Q: Which surface of the DUF2508 domain-containing protein from Bacillota does this nanobody cover, and what does that surface offer a binder? The two chains, each numbered straight along the sequence shown rather than by an antibody scheme, are these.
Target: MENALSTYIGKLTGRFSGIKNSIKSEDTGRESQEMLECVQKAMTEWCEAEKFFENVSEPELVDYAIFRIEACKKRYMYLLKKAKDMGIKVDL
Starting nanobody: QVQLQESGGGLVQAGGSLRLSCAVSGIIFSDAYLYWYRQAPGKQRELVAIITPLGSTIYADSAKGRFTISRDNTKNTVYLQMDNLKPEDTAVYYCNAIGNGRRYWGQGTQVTVSS

Predicted structure:
């Protein structure tokens, strides 16, 4: 599982860096700032789930790692959509 | 509805090769994690290989160097190329996918390797 998994995470690291750099706010209110922080936290959790998958050595944990990634993606996409519905500009 | 349809199994002599295919419909294939599992008579089902949405691959130790998983997103099909087959590779091979937060199984295809 070593080199192929490391390559996969390397590709995702570039993707996550682009996502982080694209998150900006046009609204500086407290509610908007709290939403942006939630989006950032969800993105961090998605990145952590991908890194956990990279370090999985036990076959029994592979499925768990993948479903964790899927859950984190869904939560991030939900929060991103909610931020947009609130009129907060978030670059992808 | 989601469907996974395996094909390409059969009887082969030891040292031979087979290519398994699994056509997938009902999910977004390009986002799916795709697996091959196998189950020999009297044994637990075991992982053979995984291919991720981005094309990275993971192999069980028993498959490394002999088996190759691949995907064709234009045909919504995942493949398992099996080379240098051995009698211990005899099993039912199952296609499996995780997509949209759910796991889906194929019906399986029999691979029999004679000595």
């Amino acid at each position: 599982m070593e080199n192929a998994l490391s390559t996969y995470i390397g590709k995702l690291t570039g993707r996550f860096s682009g996502i982080k750099n694209s998150i900006k706010s046009e609204d500086t209110g407290r509610e908007s700032q709290e939403m942006l922080e939630c989006v950032q936290k969800a993105m961090t959790e998605w990145c952590e789930a991908e890194k956990f998958f990279e370090n999985v050595s036990e076959p029994e944990l592979v499925d768990y790692a993948i479903f964790r990634i899927e859950a984190c993606k869904k939560r991030y996409m939900y929060l991103l959509k909610k931020a947009k519905d609130m009129g907060i500009k978030v670059d992808l | 509805q989601v469907q996974l349809q395996e094909s390409g199994g059969g009887l082969v002599q030891a040292g031979g090769s087979l290519r398994l295919s699994c056509a997938v419909s009902g999910i977004i294939f390009s986002d799916a994690y795709l697996y091959w599992y196998r189950q020999a008579p009297g044994k637990q089902r075991e992982l053979v290989a995984i291919i991720t949405p981005l094309g990275s691959t993971i192999y069980a130790d028993s498959a490394k160097g002999r088996f190759t998983i691949s995907r064709d997103n234009t045909k919504n099909t995942v493949y398992l190329q099996m080379d240098n087959l051995k009698p211990e590779d005899t099993a039912v091979y199952y296609c499996n996918a995780i997509g949209n937060g759910r796991r889906y199984w194929g019906q399986g295809t029999q691979v029999t390797v004679s000595s």

A: The covered surface is mostly helical. Its nonpolar part includes the target's Phe53, Val62, Ile66, Phe67 and Ile69, with Leu5 and Tyr8 nearby and a short loop at Val56, Ser57 and Glu58. Around these sit acids (Glu50, Glu54, Asp63, Glu70) and two lysines (Lys73, Lys74), so the surface offers both greasy contact and charge. Everything said here about structure and binding is a prediction model's reading of the interface; none of it was measured in a laboratory. For the starting nanobody, the model doesn't settle on a trustworthy placement, so no contacts can be assigned to it.

Q: Take Tyr35Trp in CDR1 together with Thr52Leu in CDR2. What does this variant do?

A: Neither old residue has a dependable contact to lose. The pair is a poorer predicted binder than the starting design, which remains the current lead. The new Trp35 and Leu52 have no reliable placement either, so the contacts don't explain the drop, and the two mutations can't be separated.

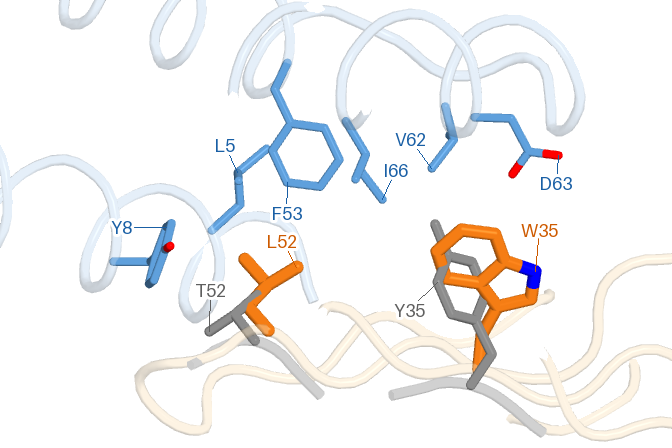
Close-up of Tyr35Trp and Thr52Leu, with the old side chains in gray, the new ones in orange and target residues including Phe53, Val62, Asp63 and Ile66 in blue. Throughout, dashed lines are the polar contacts of just the one model drawn; the text follows the consensus of the predictions, so the two can differ.

Q: What about Leu54Phe in CDR2 with Ile98Tyr in CDR3? Both put an aromatic ring where the binder has an aliphatic side chain.

A: The starting residues again have no assignable partners. Computed binding goes down, and the lead is unchanged. Phe54 and Tyr98 don't give the model a settled pose, so there is no contact-based reason to offer, nor any way to say which mutation matters more.

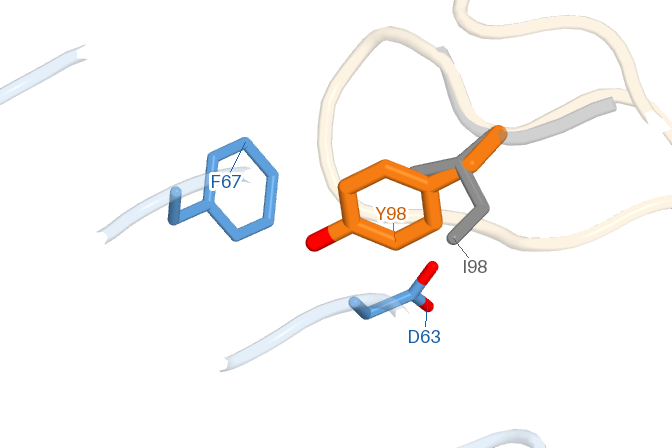
Close-up of Ile98Tyr, with the target's Asp63 and Phe67 drawn.

Q: Asn100Pro changes the CDR3 loop itself. Proline is rigid and lacks the backbone N-H that other residues have. How does it fare?

A: Asn100 has no trustworthy contact in the starting model. With proline there, the modelled interaction gets weaker, and the mutation is not kept. The pose stays unresolved. A stiffer loop may suit this site less well, but no contact confirms it.

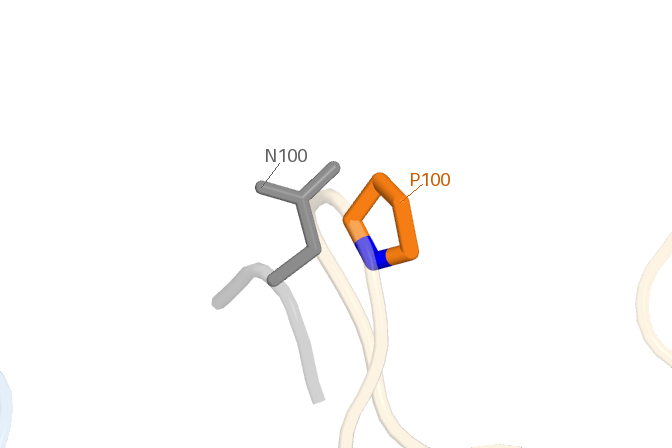
Close-up of Asn100Pro, with no target residue close enough to be drawn.

Q: And Tyr33Asn in CDR1, which swaps a large aromatic side chain for a small polar one?

A: Tyr33 has no defined partner at this stage. The variant shows a predicted loss, so Tyr33 stays. Asn33 has no defined partner either. Asparagine offers much less nonpolar surface, which is a possible reason, though not one the contacts can support.

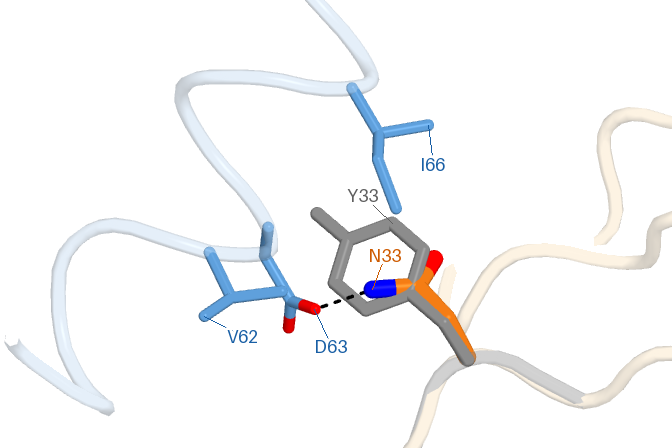
Close-up of Tyr33Asn, with the target's Val62, Asp63 and Ile66 drawn.

Q: Gly101Lys adds a long, positively charged side chain to CDR3, facing a target with several acids. Does the charge help?

A: Gly101 has no side chain to make contacts, and its surroundings are undefined in the model. The modelled interface deteriorates with lysine, and the current lead is still the starting design. No salt bridge can be assigned to Lys101, and the contacts give no cause for the loss.

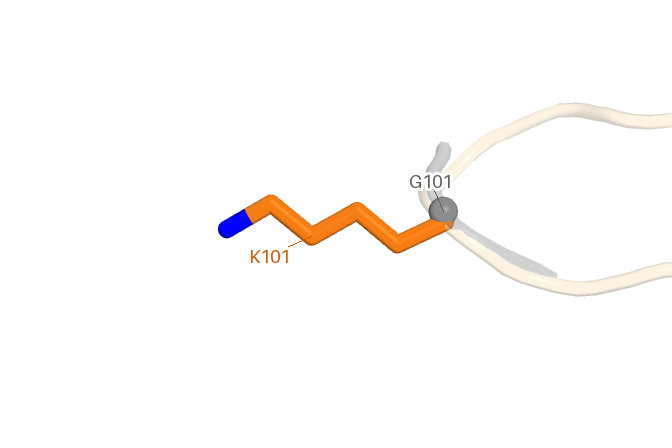
Close-up of Gly101Lys, with no target residue close enough to be drawn.

Q: Ile50Val in CDR2 is a small trim, taking one carbon off a nonpolar side chain. What follows?

A: Ile50 starts without a dependable contact. The variant is a better predicted binder and becomes the current lead, carrying Val50 forward. The model now places Val50 against the target's Phe53 and Val62. A likely reason is that the slimmer side chain fits this nonpolar spot more easily.

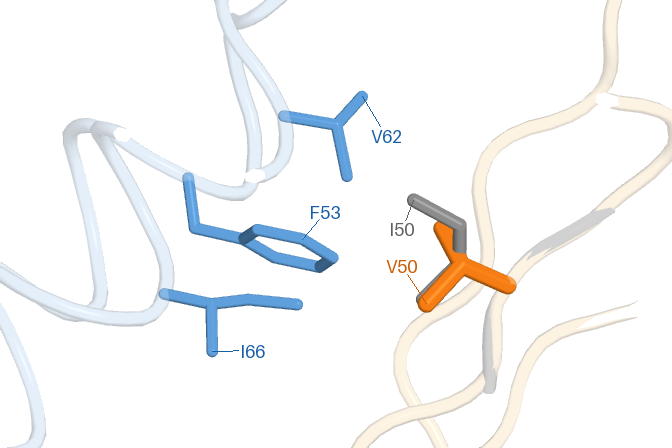
Close-up of Ile50Val, with the target's Phe53, Val62 and Ile66 drawn.

Q: With Val50 in place, consider Ile58Tyr, also in CDR2. What was Ile58 doing, and what does tyrosine do instead?

A: Ile58 rests against the target's Phe53, Val56 and Val62. Replacing it brings a large predicted gain, and Tyr58 joins the lead. The tyrosine keeps all three neighbors and also reaches Ser57 and Pro59. Elsewhere, the binder's Leu54 gains contact with Glu50, while Tyr35 loses Val62 and Ile66, and Leu47 loses Pro59. The broad aromatic ring probably covers more of this loop than isoleucine can.

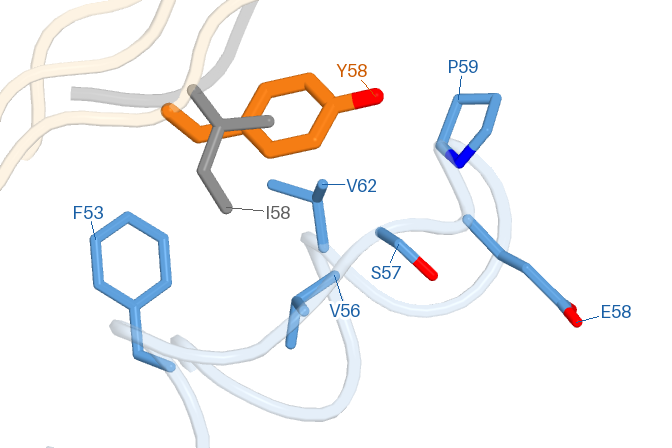
Close-up of Ile58Tyr, with the target's Phe53, Val56, Ser57, Glu58, Pro59 and Val62 drawn.

Q: Back at position 50, Val50Leu lengthens the side chain but keeps it nonpolar. Is that tolerated?

A: In the current lead, Val50 touches Phe53. With leucine, computed binding goes down sharply, so Val50 stays. Leu50 keeps Phe53 and even adds Ile66, but Leu54 loses Glu50 and Tyr58 loses Pro59. The extra length may crowd the site and disturb its neighbors.

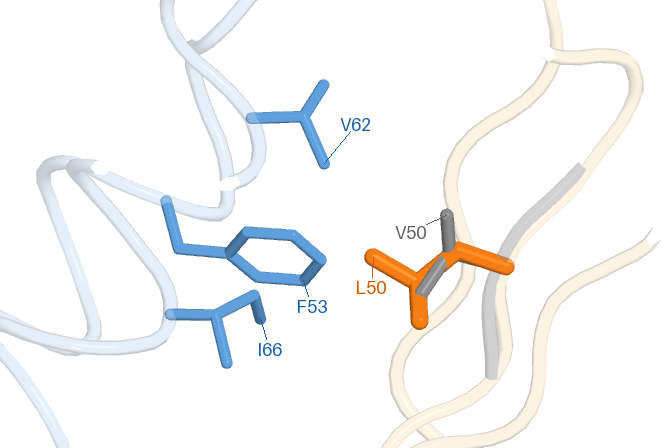
Close-up of Val50Leu, with the target's Phe53, Val62 and Ile66 drawn.

Q: Tyr33Gln in CDR1 and Ser56His in CDR2 come as a pair. What is at stake?

A: Tyr33 lies against Ile66, Ile69 and Glu70 and hydrogen-bonds to Glu70. Ser56 touches Phe53 and hydrogen-bonds to Glu54. The pair is a far poorer predicted binder, and neither mutation is kept. Gln33 retains only Ile66; His56 picks up Tyr8 and contacts Glu54, but without the hydrogen bond. The lost contacts around position 33 and the lost bond at 56 are both plausible causes, and this variant can't divide the blame.

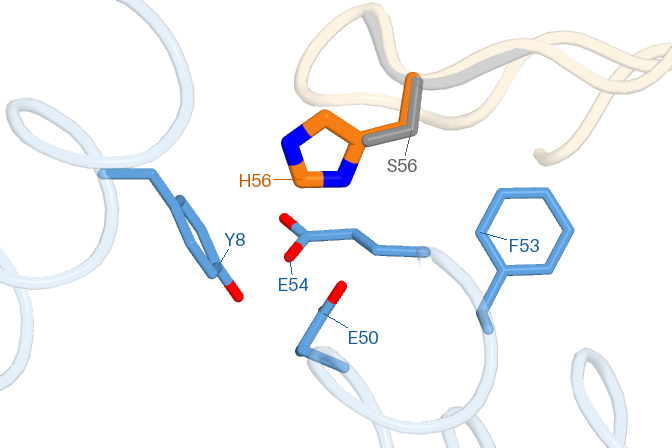
Close-up of Ser56His, with the target's Tyr8, Glu50, Phe53 and Glu54 drawn.

Q: Ser56Tyr tests position 56 alone, with a far larger side chain that can still hydrogen-bond. Where does that lead?

A: Ser56 has the same modest contacts, with Phe53 and Glu54. The modelled interaction gets weaker, and serine stays. That comes despite a busy new residue: Tyr56 hydrogen-bonds to Asn3, Glu54 and the backbone of Leu5, and touches Asn3, Leu5, Phe53 and Glu54. Meanwhile Val50 loses Phe53 and Leu54 loses Glu50. The bulk at 56 probably costs more in neighboring contacts than it earns.

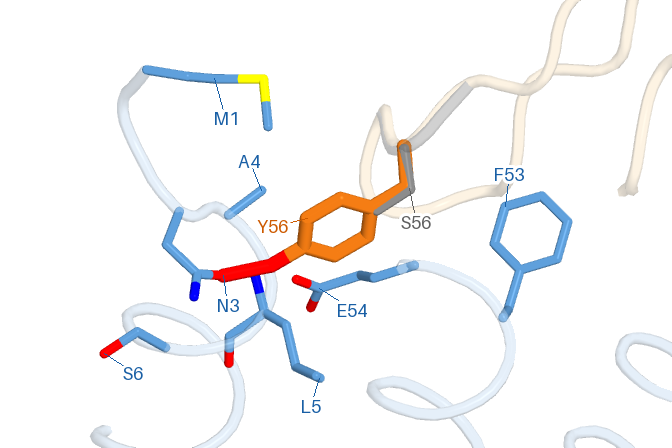
Close-up of Ser56Tyr, with target residues including Asn3, Leu5, Phe53 and Glu54 drawn.

Q: Tyr33Phe and Tyr35Leu, both in CDR1, remove two tyrosine hydroxyls at once. What do those tyrosines contribute?

A: Tyr33 sits against Ile66, Ile69 and Glu70 with a hydrogen bond to Glu70, and Tyr35 hydrogen-bonds to Asp63. Even so, the modelled interface improves, and both mutations enter the current lead. Phe33 keeps its three neighbors without the hydrogen bond, while Leu35 only grazes Ile66. Elsewhere, Asp31 forms a salt bridge with Lys73, Ile98 meets Ile66, and the backbone of Asn100 hydrogen-bonds to Glu70; Tyr58 loses Pro59. These new contacts may outweigh the two lost bonds, but the gain belongs to the pair, not to either mutation alone.

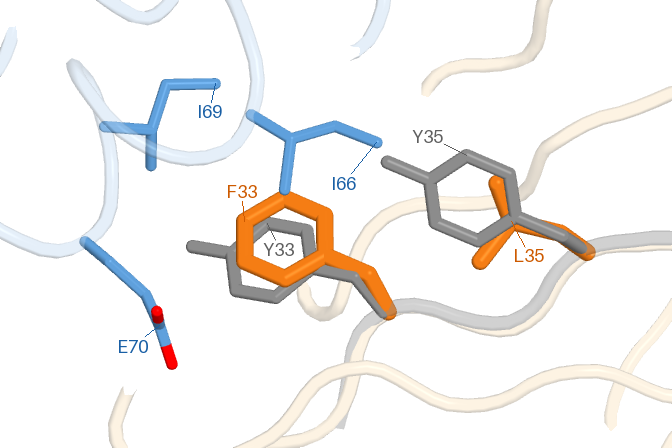
Close-up of Tyr33Phe and Tyr35Leu, with the target's Ile66, Ile69 and Glu70 drawn.

Q: In CDR3, Asn100Arg adds a positive charge, while Arg103Lys keeps one. How does the pair do?

A: Asn100 hydrogen-bonds to Glu70 through its backbone and also to Lys74, and Arg103 has a salt bridge with Asp63. The pair shows a predicted loss and is not carried forward. Arg100 keeps the backbone bond but loses Lys74; Lys103 keeps the salt bridge and adds contact with Phe67. Placing arginine near the positive Lys74 is a likely drawback, though the two mutations are not tested apart.

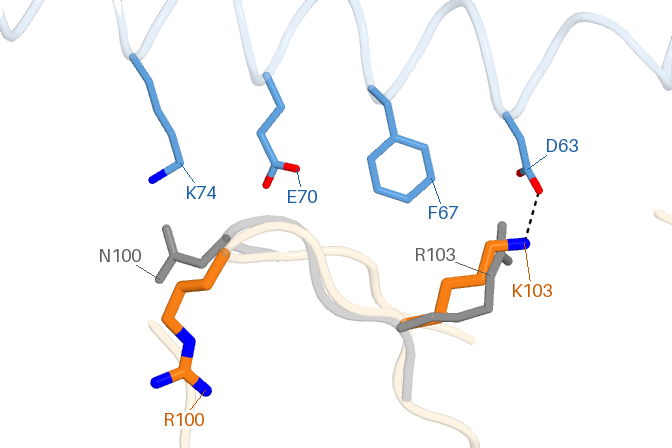
Close-up of Asn100Arg and Arg103Lys, with the target's Asp63, Phe67, Glu70 and Lys74 drawn.

Q: Val50Tyr puts a full aromatic ring at position 50. Tyrosine suits position 58, so does it suit this one?

A: Val50 is in contact with Phe53. The variant is a much poorer predicted binder, and valine remains. With Tyr50, the model no longer gives a trustworthy placement, so no new contacts can be read. The ring is probably too large for the space that valine occupies.

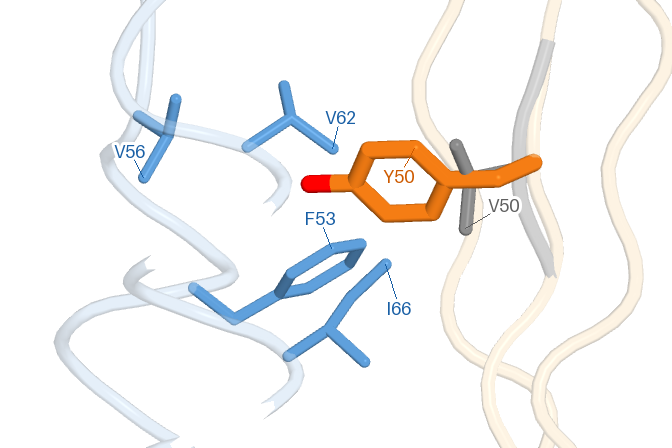
Close-up of Val50Tyr, with the target's Phe53, Val56, Val62 and Ile66 drawn.

Q: Asn100Asp brings a negative charge close to Lys74. What changes?

A: Asn100 has its backbone bond to Glu70 and a hydrogen bond to Lys74. Computed binding is essentially unchanged, and asparagine stays in the lead. Asp100 keeps the backbone bond and forms a salt bridge with Lys74. One polar link replaces another, which fits the even result; nearby Glu70, also negative, may offset some of the benefit.

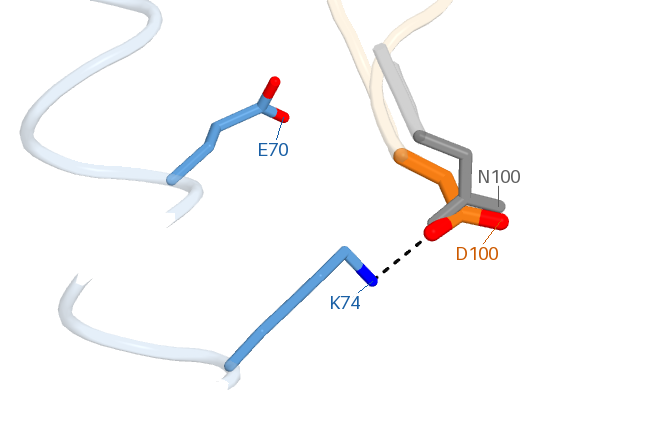
Close-up of Asn100Asp, with the target's Glu70 and Lys74 drawn.

Q: Thr57Ile in CDR2 swaps a small polar side chain for a nonpolar one. Does the interface notice?

A: Thr57 only brushes Phe53. The modelled interface holds level, and threonine is kept. Ile57 brushes Phe53 in the same way, so the residue probably sits too far out for its polarity to matter much.

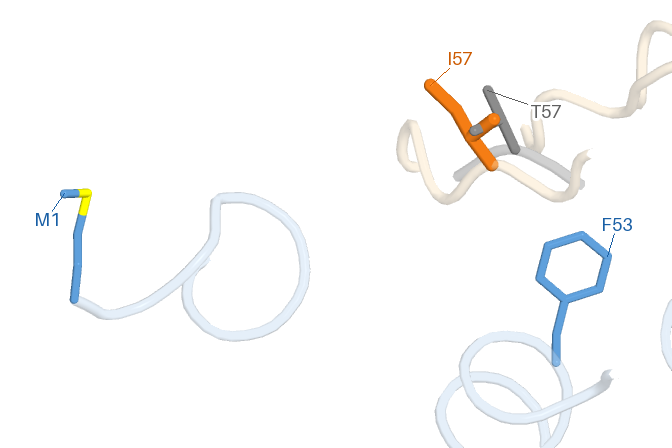
Close-up of Thr57Ile, with the target's Met1 and Phe53 drawn.

Q: Thr52Met, also in CDR2, offers a longer nonpolar side chain beside a nonpolar patch. What happens there?

A: Thr52 rests against Phe53. The variant brings a large predicted loss, so Thr52 stays. Met52 keeps Phe53 and gains Ile69, yet Leu54 loses its contact with Glu50. The longer side chain may push its surroundings out of place, though one lost contact hardly accounts for so large a drop.

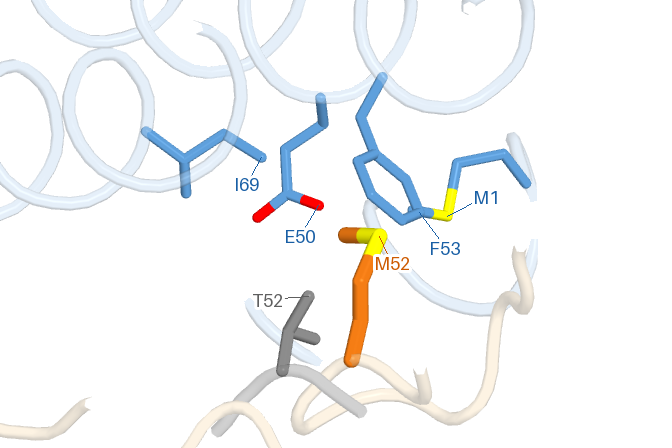
Close-up of Thr52Met, with the target's Met1, Glu50, Phe53 and Ile69 drawn.

Q: Thr57Ser goes the other way at position 57, making the side chain smaller. Any effect?

A: Thr57 has just its slight touch on Phe53. The prediction barely moves, and the lead keeps threonine. Ser57 has the same slight touch, which again suggests that the interface asks little of this position.

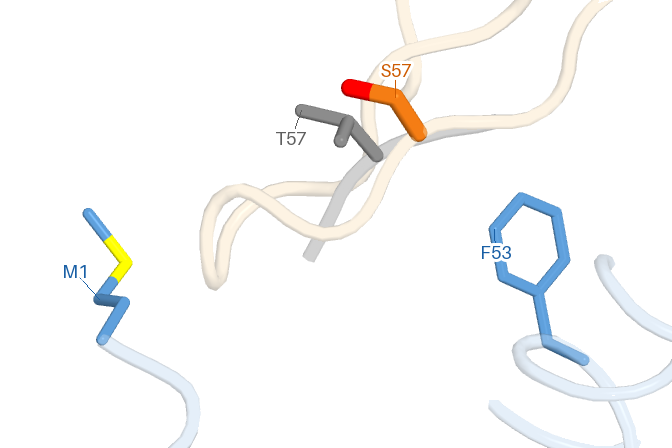
Close-up of Thr57Ser, with the target's Met1 and Phe53 drawn.

Q: Ser56Trp places the largest natural side chain at position 56. Can it use the space?

A: Ser56 contacts Phe53 and hydrogen-bonds to Glu54. Tryptophan makes a poorer predicted binder, and serine stays. Trp56 lies against both Phe53 and Glu54 but has lost the hydrogen bond. Bulk without that polar link appears to be a bad exchange here.

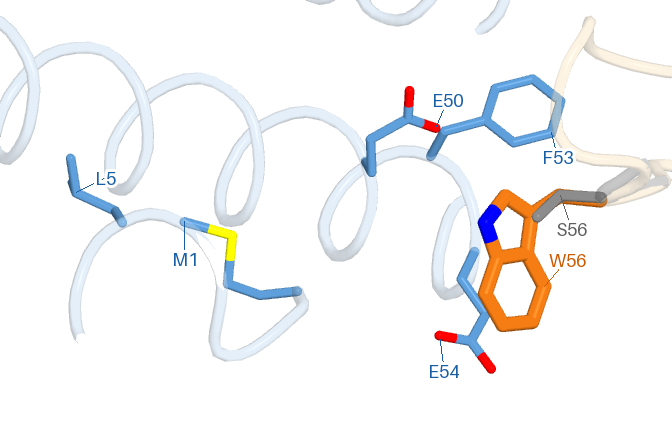
Close-up of Ser56Trp, with the target's Met1, Leu5, Glu50, Phe53 and Glu54 drawn.

Q: Gly99Arg in CDR3 adds a positive charge near the acidic Glu70. Does a salt bridge form?

A: Gly99 has only a marginal contact with Glu70. Computed binding stays about where it was, and glycine is retained. Arg99 has the same marginal contact and no salt bridge, so the added charge seems to find no firm partner.

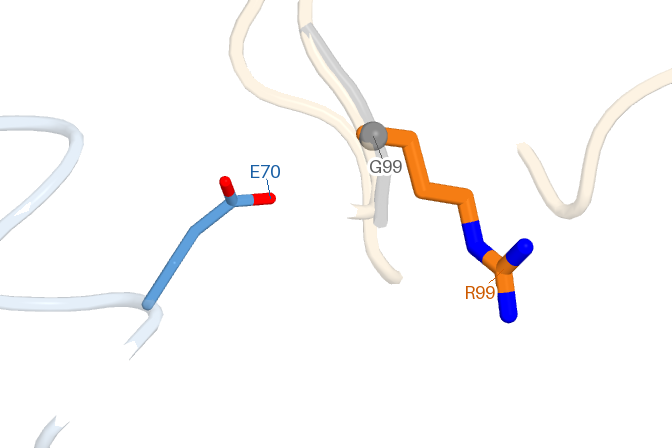
Close-up of Gly99Arg, with the target's Glu70 drawn.

Q: Which design stands as the overall best, then?

A: It is the lead set by Tyr33Phe and Tyr35Leu, which also carries Ile50Val and Ile58Tyr. It is a far better predicted binder than the starting nanobody, and the model is now confident of its pose. Whether it binds in reality is unknown.
Final nanobody: QVQLQESGGGLVQAGGSLRLSCAVSGIIFSDAFLLWYRQAPGKQRELVAVITPLGSTYYADSAKGRFTISRDNTKNTVYLQMDNLKPEDTAVYYCNAIGNGRRYWGQGTQVTVSS

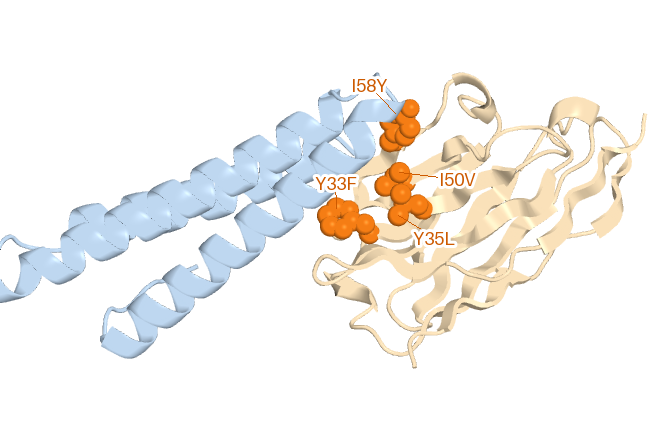
The whole final complex, with the target in pale blue, the binder in pale orange and the side chains that differ from the start as orange spheres.

Q: What does this target want from a binder?

A: The predictions favor a CDR2 that fits closely around Phe53. At position 50 they favor valine: isoleucine, leucine and tyrosine all do worse. At 58 they favor tyrosine, which spreads over Phe53, Val56 and Val62. Position 56 is best left as a small serine bonded to Glu54, since tyrosine and tryptophan both lose ground, as does histidine in a pair. Thr52 also looks best kept: methionine is much worse, and leucine fails alongside another mutation. Leu54 completes the loop by touching Tyr8 and Glu50.

In CDR1, the predictions favor an aromatic residue at 33, against Ile66, Ile69 and Glu70. Phenylalanine is in the best design, though its gain is shared with Leu35; asparagine does worse, as does glutamine in a pair. Around the edge, charges should be matched: the binder's Asp31 with Lys73, and Arg103 with Asp63. At 100, asparagine and aspartate serve about equally well near Lys74, whereas proline does worse and arginine fails in a pair.

Positions 57 and 99 tolerate the changes tried, so they offer little to gain. The main thing to avoid is bulk in the middle of CDR2: there, larger side chains often gain contacts of their own and still make a poorer predicted binder.